# Side-chain replacements in a minibinder against a DjlA domain protein

A tryptophan on a loop, just past a leucine-rich N-terminal helix, marks the site studied here. The target is an alphaproteobacterial protein containing a co-chaperone DjlA N-terminal domain, and the binder is a helical minibinder of 80 residues.

Target sequence: MFDRLLDLLAGRGEWTSEKPADDLPLAVAALLIELARMDDKVNAVERRTIEQLLVRMFSLDAKSVQSLVEQADQAMQRSTQYFPFTQQICRHASADMRVQIIEMLWTVAYADGALDPDEDALIRQVAGLIQVSDWERGAARKRALERLASSEPVRRSPWAVAD

Starting binder: SAAERAARQVEREAEEAYREAVRIFEDNPGMDWAQARDIVSYTMYEVKAEMRAQGFSRRTINFVESLFLGLLRVVDRLAQ

In silico complex, binder last:
């Protein structure tokens, strides 16, 4: 199970990166779905939260966000590495947008009221992969909790996705 | 039980792999740390998917994942 890790690190295996698709919305949706799936199934609260976040970030209509979430769910059902999705984020997202993605992950993690240690661990892992500092991750958590406590929907996209 | 023995076995194997990976990192200060980071990240997801397919508990999968996260922190420290 772990022999491939060691062989690749020692240079004994052939390392080839899969080329990620140039699809930033899919990459973000896939990460949100993976977080939500840690309890076996994405519940209705988590799914609605994911859809709302994606609508705000990418200015999607209802059909487009439903299609995106479905594509993301299918991508994560295979023995899928979310490594290509974190590469997409590093390639196409600004530093500010990467922090906003971490805030979205926190928002989903708290959507049904309880933070699972597994969800906390996943968010730390993703932050490391997309080069978001421990300080920025913590600040994003506080912003997510403040938004959820106010129950105020985001009316404008705070993320500067290329207009 | 057989499930408990399998869980303890994979946890021991993960700890051994962690120690060996750290040794590889420390023995190779000129390593391509961006590539090492990609390898650790990619193999973590492969291992998690395989463990889910074999029916390992979330607790056991999270323990193994925590070791991979530790490797990423080691890589980041050595790459500075």

All structures and binding changes are computed predictions, not measurements. Each mutant is compared with the parent sequence, meaning the best design so far. Residues belong to the binder unless marked as the target's.

Mutant 1. V47T/R52Y/R58Q replaces a valine against target M1 and F2, an unengaged arginine, and an arginine salt-bridged to target D118. Predicted binding is about the same, so the parent sequence stays. In a shifted pose, Y52 reaches target Q125, G128 and L129, perhaps offsetting the lost salt bridge.

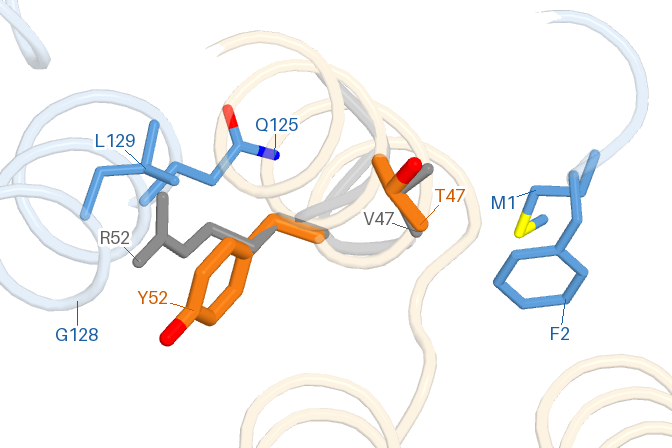
R52Y and V47T with target M1, F2, Q125 and L129 (old side chains gray, new orange, target blue). The close-ups each come from a single predicted structure, whose polar contacts are dashed; some don't hold up in repeat predictions, and the text doesn't count them.

Mutant 2. I39V/Y45L/E46Y alters helix 2, where I39 meets target L8, L9 and W15, Y45 lies along target Q81 to F83, and E46 pairs with target R4. The set is predicted to weaken binding. No reliable pose emerges; smaller hydrophobic side chains and the missing charge are both plausible causes.

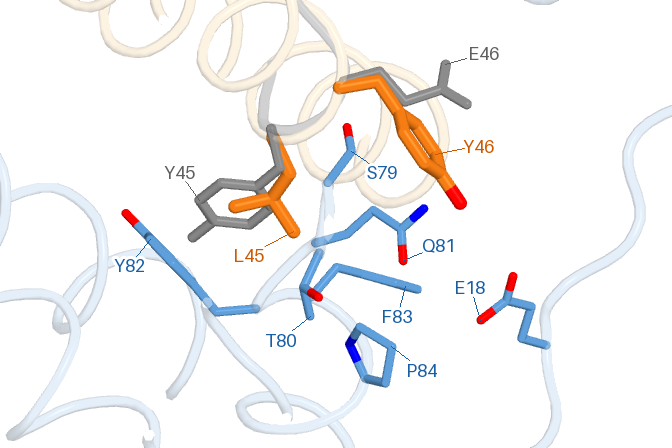
Y45L and E46Y overlaid on the parent pose, with target Q81, Y82 and F83.

Mutant 3. V47T/R52Y changes the valine beside target M1 and F2 and the free arginine, leaving R58 intact. Modelled binding hardly moves. T47 keeps both contacts, probably because threonine resembles valine in shape, and Y52 finds no lasting partner.

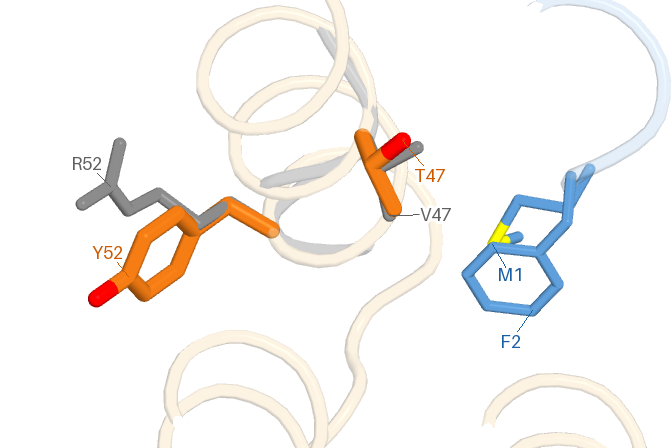
V47T and R52Y with target M1 and F2.

Mutant 4. In A14G/Q54E, the original alanine rests on target F2 and the glutamine grazes target M1. The pair is predicted to leave binding essentially unchanged. G14 and E54 only brush those residues, suggesting that the alanine methyl contributes little.

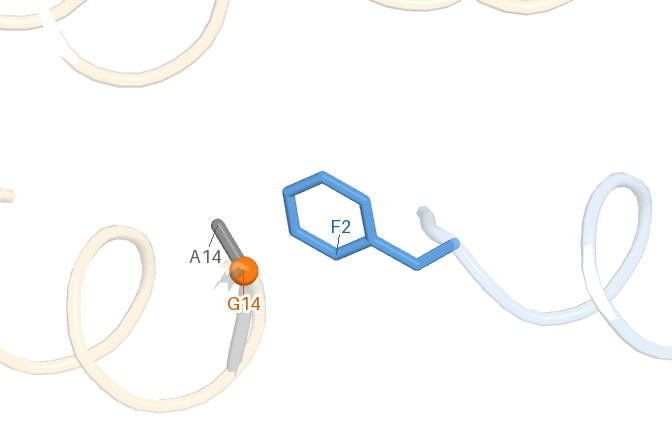
A14G with target F2.

Mutant 5. E13D/A36L/L71E replaces a contact with target F2 and two residues at the fringes of target L9 and L5, respectively. It is predicted to impair binding severely, and the binder cannot be placed with confidence. Crowding at position 36 or a charge near the target's leucines may be responsible.

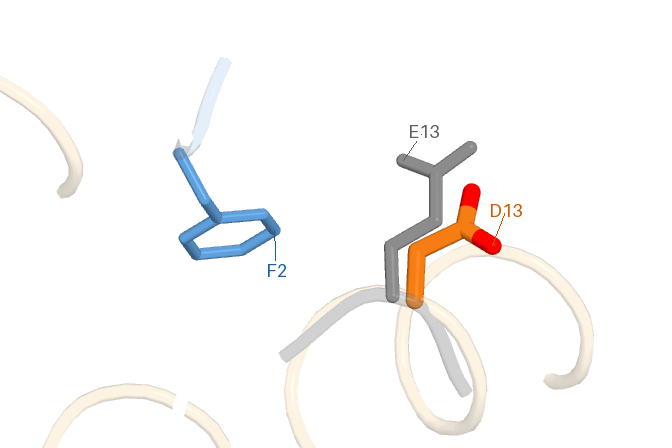
E13D overlaid on the parent pose, with target F2.

Mutant 6. A17K/I39Q/Y45F affects contacts with target F2, the target L8/L9/W15 cluster and target Q81 to F83. Predicted binding weakens sharply, with no dependable pose. Polar side chains at positions 17 and 39 probably suit their hydrophobic partners poorly, although neither is tested alone.

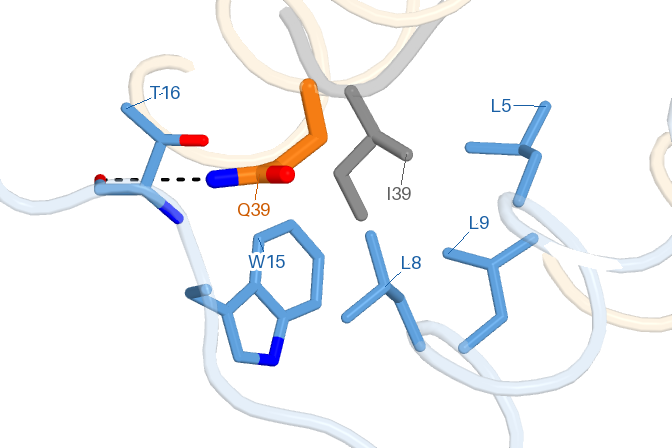
I39Q with target L5, L8, L9 and W15.

Mutant 7. A17Y/I39V/M44T changes the alanine on target F2, the isoleucine in the same cluster, and a methionine without a stable partner. These replacements are predicted to impair binding greatly. The pose is uncertain, but mutants 2, 6 and 7 all lose I39, hinting that its size and hydrophobicity matter.

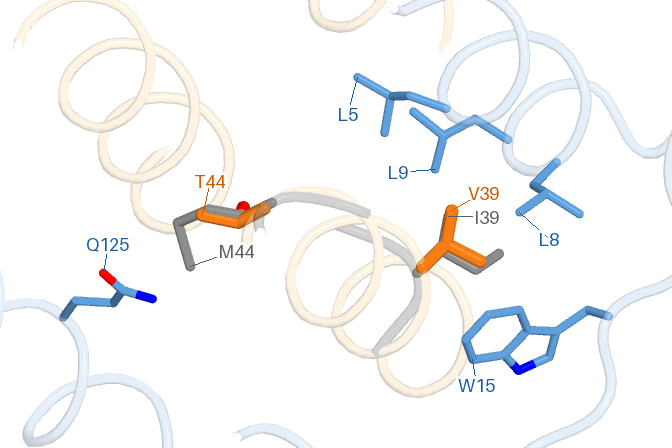
I39V and M44T overlaid on the parent pose, with target L8, L9, W15 and Q125.

Mutant 8. S41T/F68Y/V74I involves a serine on target F83, a helix 3 ring on target F2 and L5, and a valine outside the interface. It is predicted to strengthen binding and becomes the parent sequence. The binder shifts: T41 meets target A21, Y45 leaves target F83, and Y42 gains target P20 and a hydrogen bond to the target H92 backbone. Y68 keeps the old ring's partners. The reseating of helix 2 may explain the gain, but no single replacement can be credited.

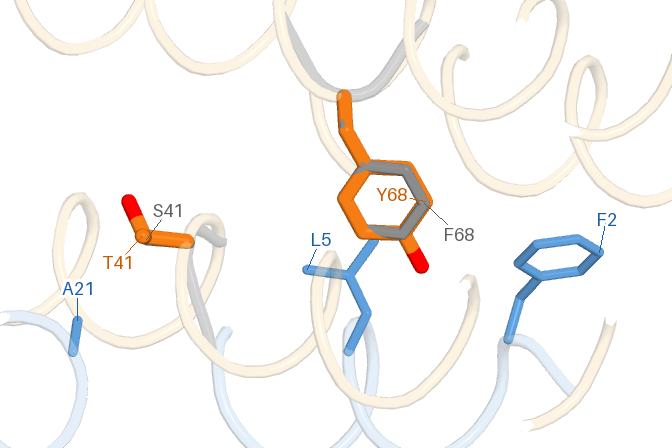
F68Y and S41T with target F2, L5 and A21.

Mutant 9. A14G/Q54M/R58S replaces the alanine on target F2, the glutamine grazing target M1, and an arginine now close to target R56. Predicted binding improves greatly, and all three are carried forward. M54 settles against target M1, S58 has no regular partner, and G14 only skims target F2. Added hydrophobic contact and relief of charge repulsion are the likely reasons.

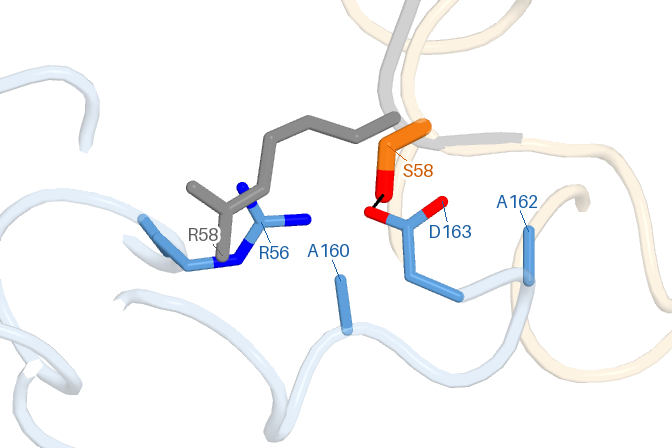
R58S with target R56, A160, A162 and D163.

Mutant 10. R52Y/M54E/S58Q changes the methionine on target M1, the free serine, and an arginine that touches target Q100 and bonds to the target R56 backbone despite their like charges. The combination is predicted to weaken binding. Y52 and Q58 both hydrogen-bond to target R56, but E54 nearly loses target M1, a loss the polar contacts may not repay.

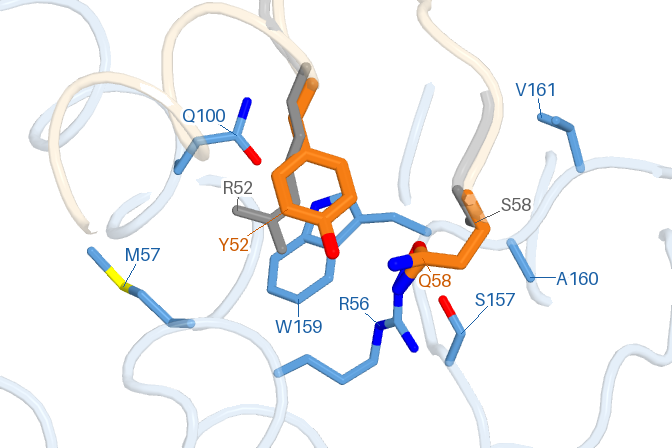
R52Y and S58Q with target R56, M57 and Q100.

Mutant 11. D38L/I39R/L69F replaces I39 in its hydrophobic cluster, along with D38, which brushes target W15 and A21, and L69, which brushes target S59. A large loss of binding is predicted, and no trustworthy pose results. Placing a charged arginine against the target's leucines is a likely cause.

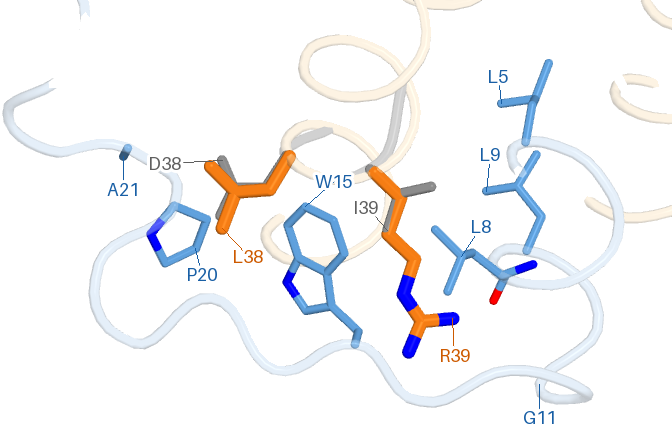
I39R and D38L overlaid on the parent pose, with target L8, L9, W15 and A21.

Mutant 12. Y42H/S58R/E65Y alters the tyrosine on target W15 and P20, the free serine, and a glutamate hydrogen-bonded to target S59. It is predicted to weaken binding markedly. The binder moves, with H42 retaining target W15, Y65 meeting target Q125, and R58 pairing with target D39, D116 and D118. These salt bridges apparently cannot replace the contacts lost at target R56, F58 and S59.

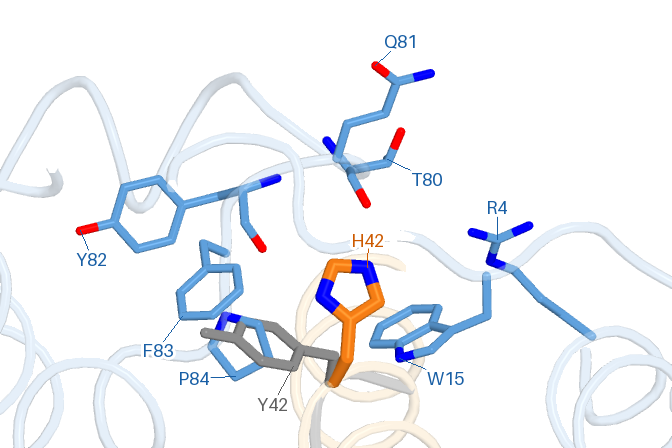
Y42H with target R4, W15 and T80 to P84.

Mutant 13. V47T/S58Q revisits the valine on target M1 and F2 and the unengaged serine. The pair is predicted to improve binding and joins the parent sequence. T47 keeps only target M1, and Q58 grazes target R56, which hardly explains the gain. The benefit may be indirect, since V40 now meets target L9 and Y45 bonds to the target A21 backbone.

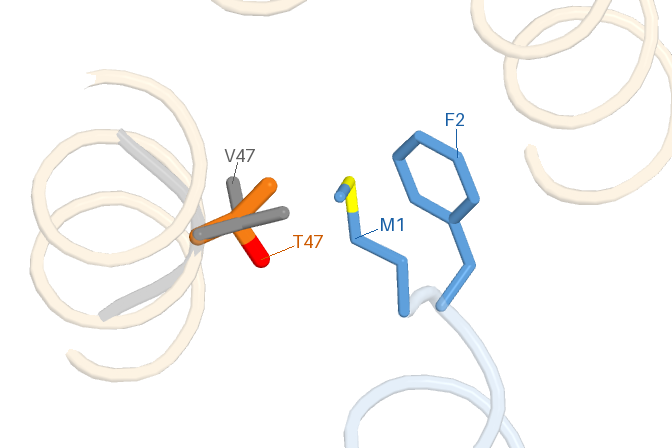
V47T with target M1 and F2.

Mutant 14. Q35K/A53S/M54Q replaces residues lying against target W15, D96 and M1, respectively. Binding is predicted to weaken greatly. K35 stays on target W15, but S53 disengages, Q54 scarcely reaches target M1, and the shifted binder loses contacts at target P20, A21 and M97. More polar residues at positions 53 and 54 may loosen that end of helix 2.

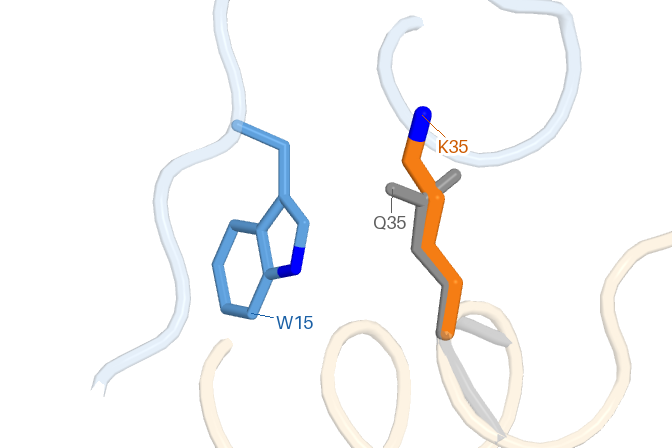
Q35K with target W15.

Mutant 15. Y42I/M54V replaces the ring touching target W15, P20, H92 and M97 and the methionine on target M1. This is predicted to impair binding. I42 reaches only target W15 and A21, and V54 has no stable contact. Both branched side chains seem too short, and isoleucine lacks a hydrogen-bonding hydroxyl.

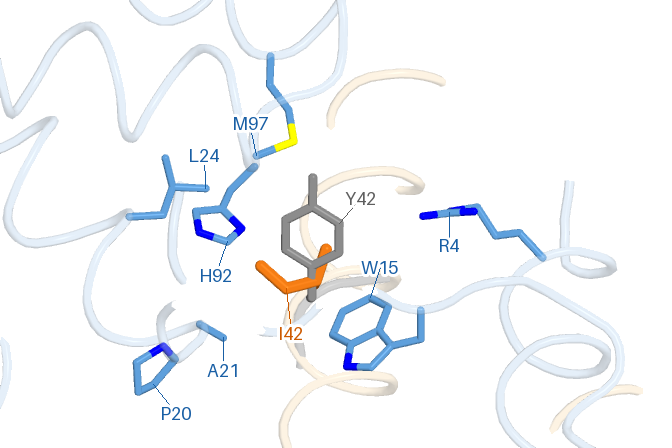
Y42I with target W15, P20, A21, H92 and M97.

Mutant 16. Q58S/Y68F/I74V restores earlier residues at the edge of target R56, on target F2 and L5, and outside the interface. The reversions are predicted to impair binding strongly. F68 keeps the same partners, yet the pose shifts, and contacts from V40 to target L9 and T41 to target A21 disappear, as does the Y42 hydrogen bond. Together with mutant 8, this suggests that Y68, I74 or both help seat the binder, though their own contacts do not show how.

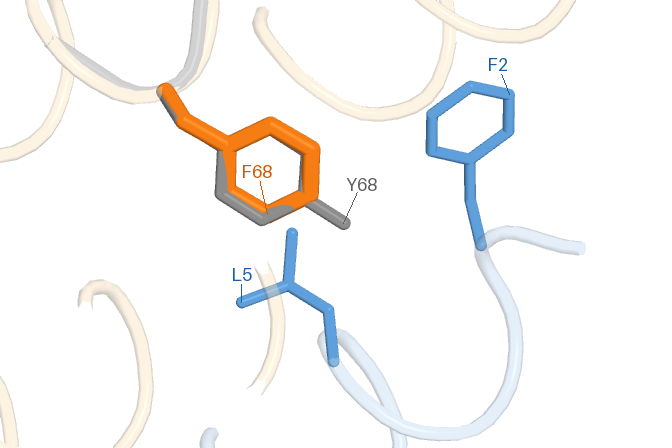
Y68F with target F2 and L5.

The best design is mutant 13, which carries A14G/S41T/V47T/Q54M/R58Q/F68Y/V74I. It has a confidently modelled interface and is predicted to bind far more strongly than the starting binder.

Final sequence: SAAERAARQVEREGEEAYREAVRIFEDNPGMDWAQARDIVTYTMYETKAEMRAMGFSQRTINFVESLYLGLLRIVDRLAQ

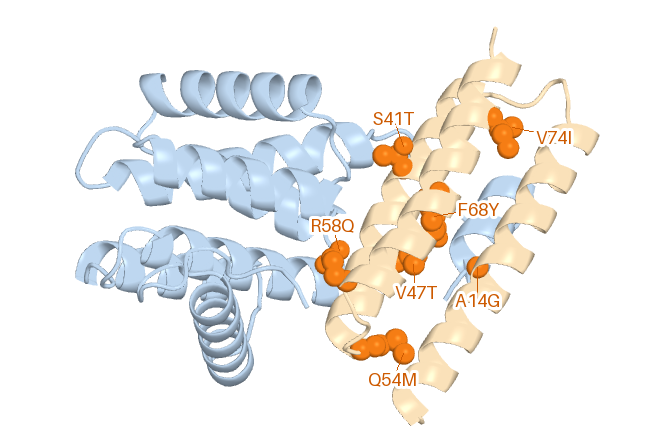
The final complex, with the target pale blue, the binder pale orange and the replaced side chains as orange spheres.

The predictions favor hydrophobic cover for the target's N-terminal helix and adjoining loop: isoleucine at 39 against target L8, L9 and W15, methionine at 54 on target M1, and a small residue at 17 beside target F2. They also favor tyrosine at 42, spanning target W15, P20, H92 and M97, in the pose that accompanies T41, Y68 and I74. T47 and Q58 help as a pair in that setting. Y45 contacts target A21, P25 and F58, while polar links join E46 to target R4, and K48 and E65 to target S59.

Because every mutant combines replacements, the preferences at single positions remain inferences. The predictions disfavor smaller, polar or charged residues at 39, shorter or polar residues at 54, loss of the tyrosine at 42, and a positive charge at 58 near target R56.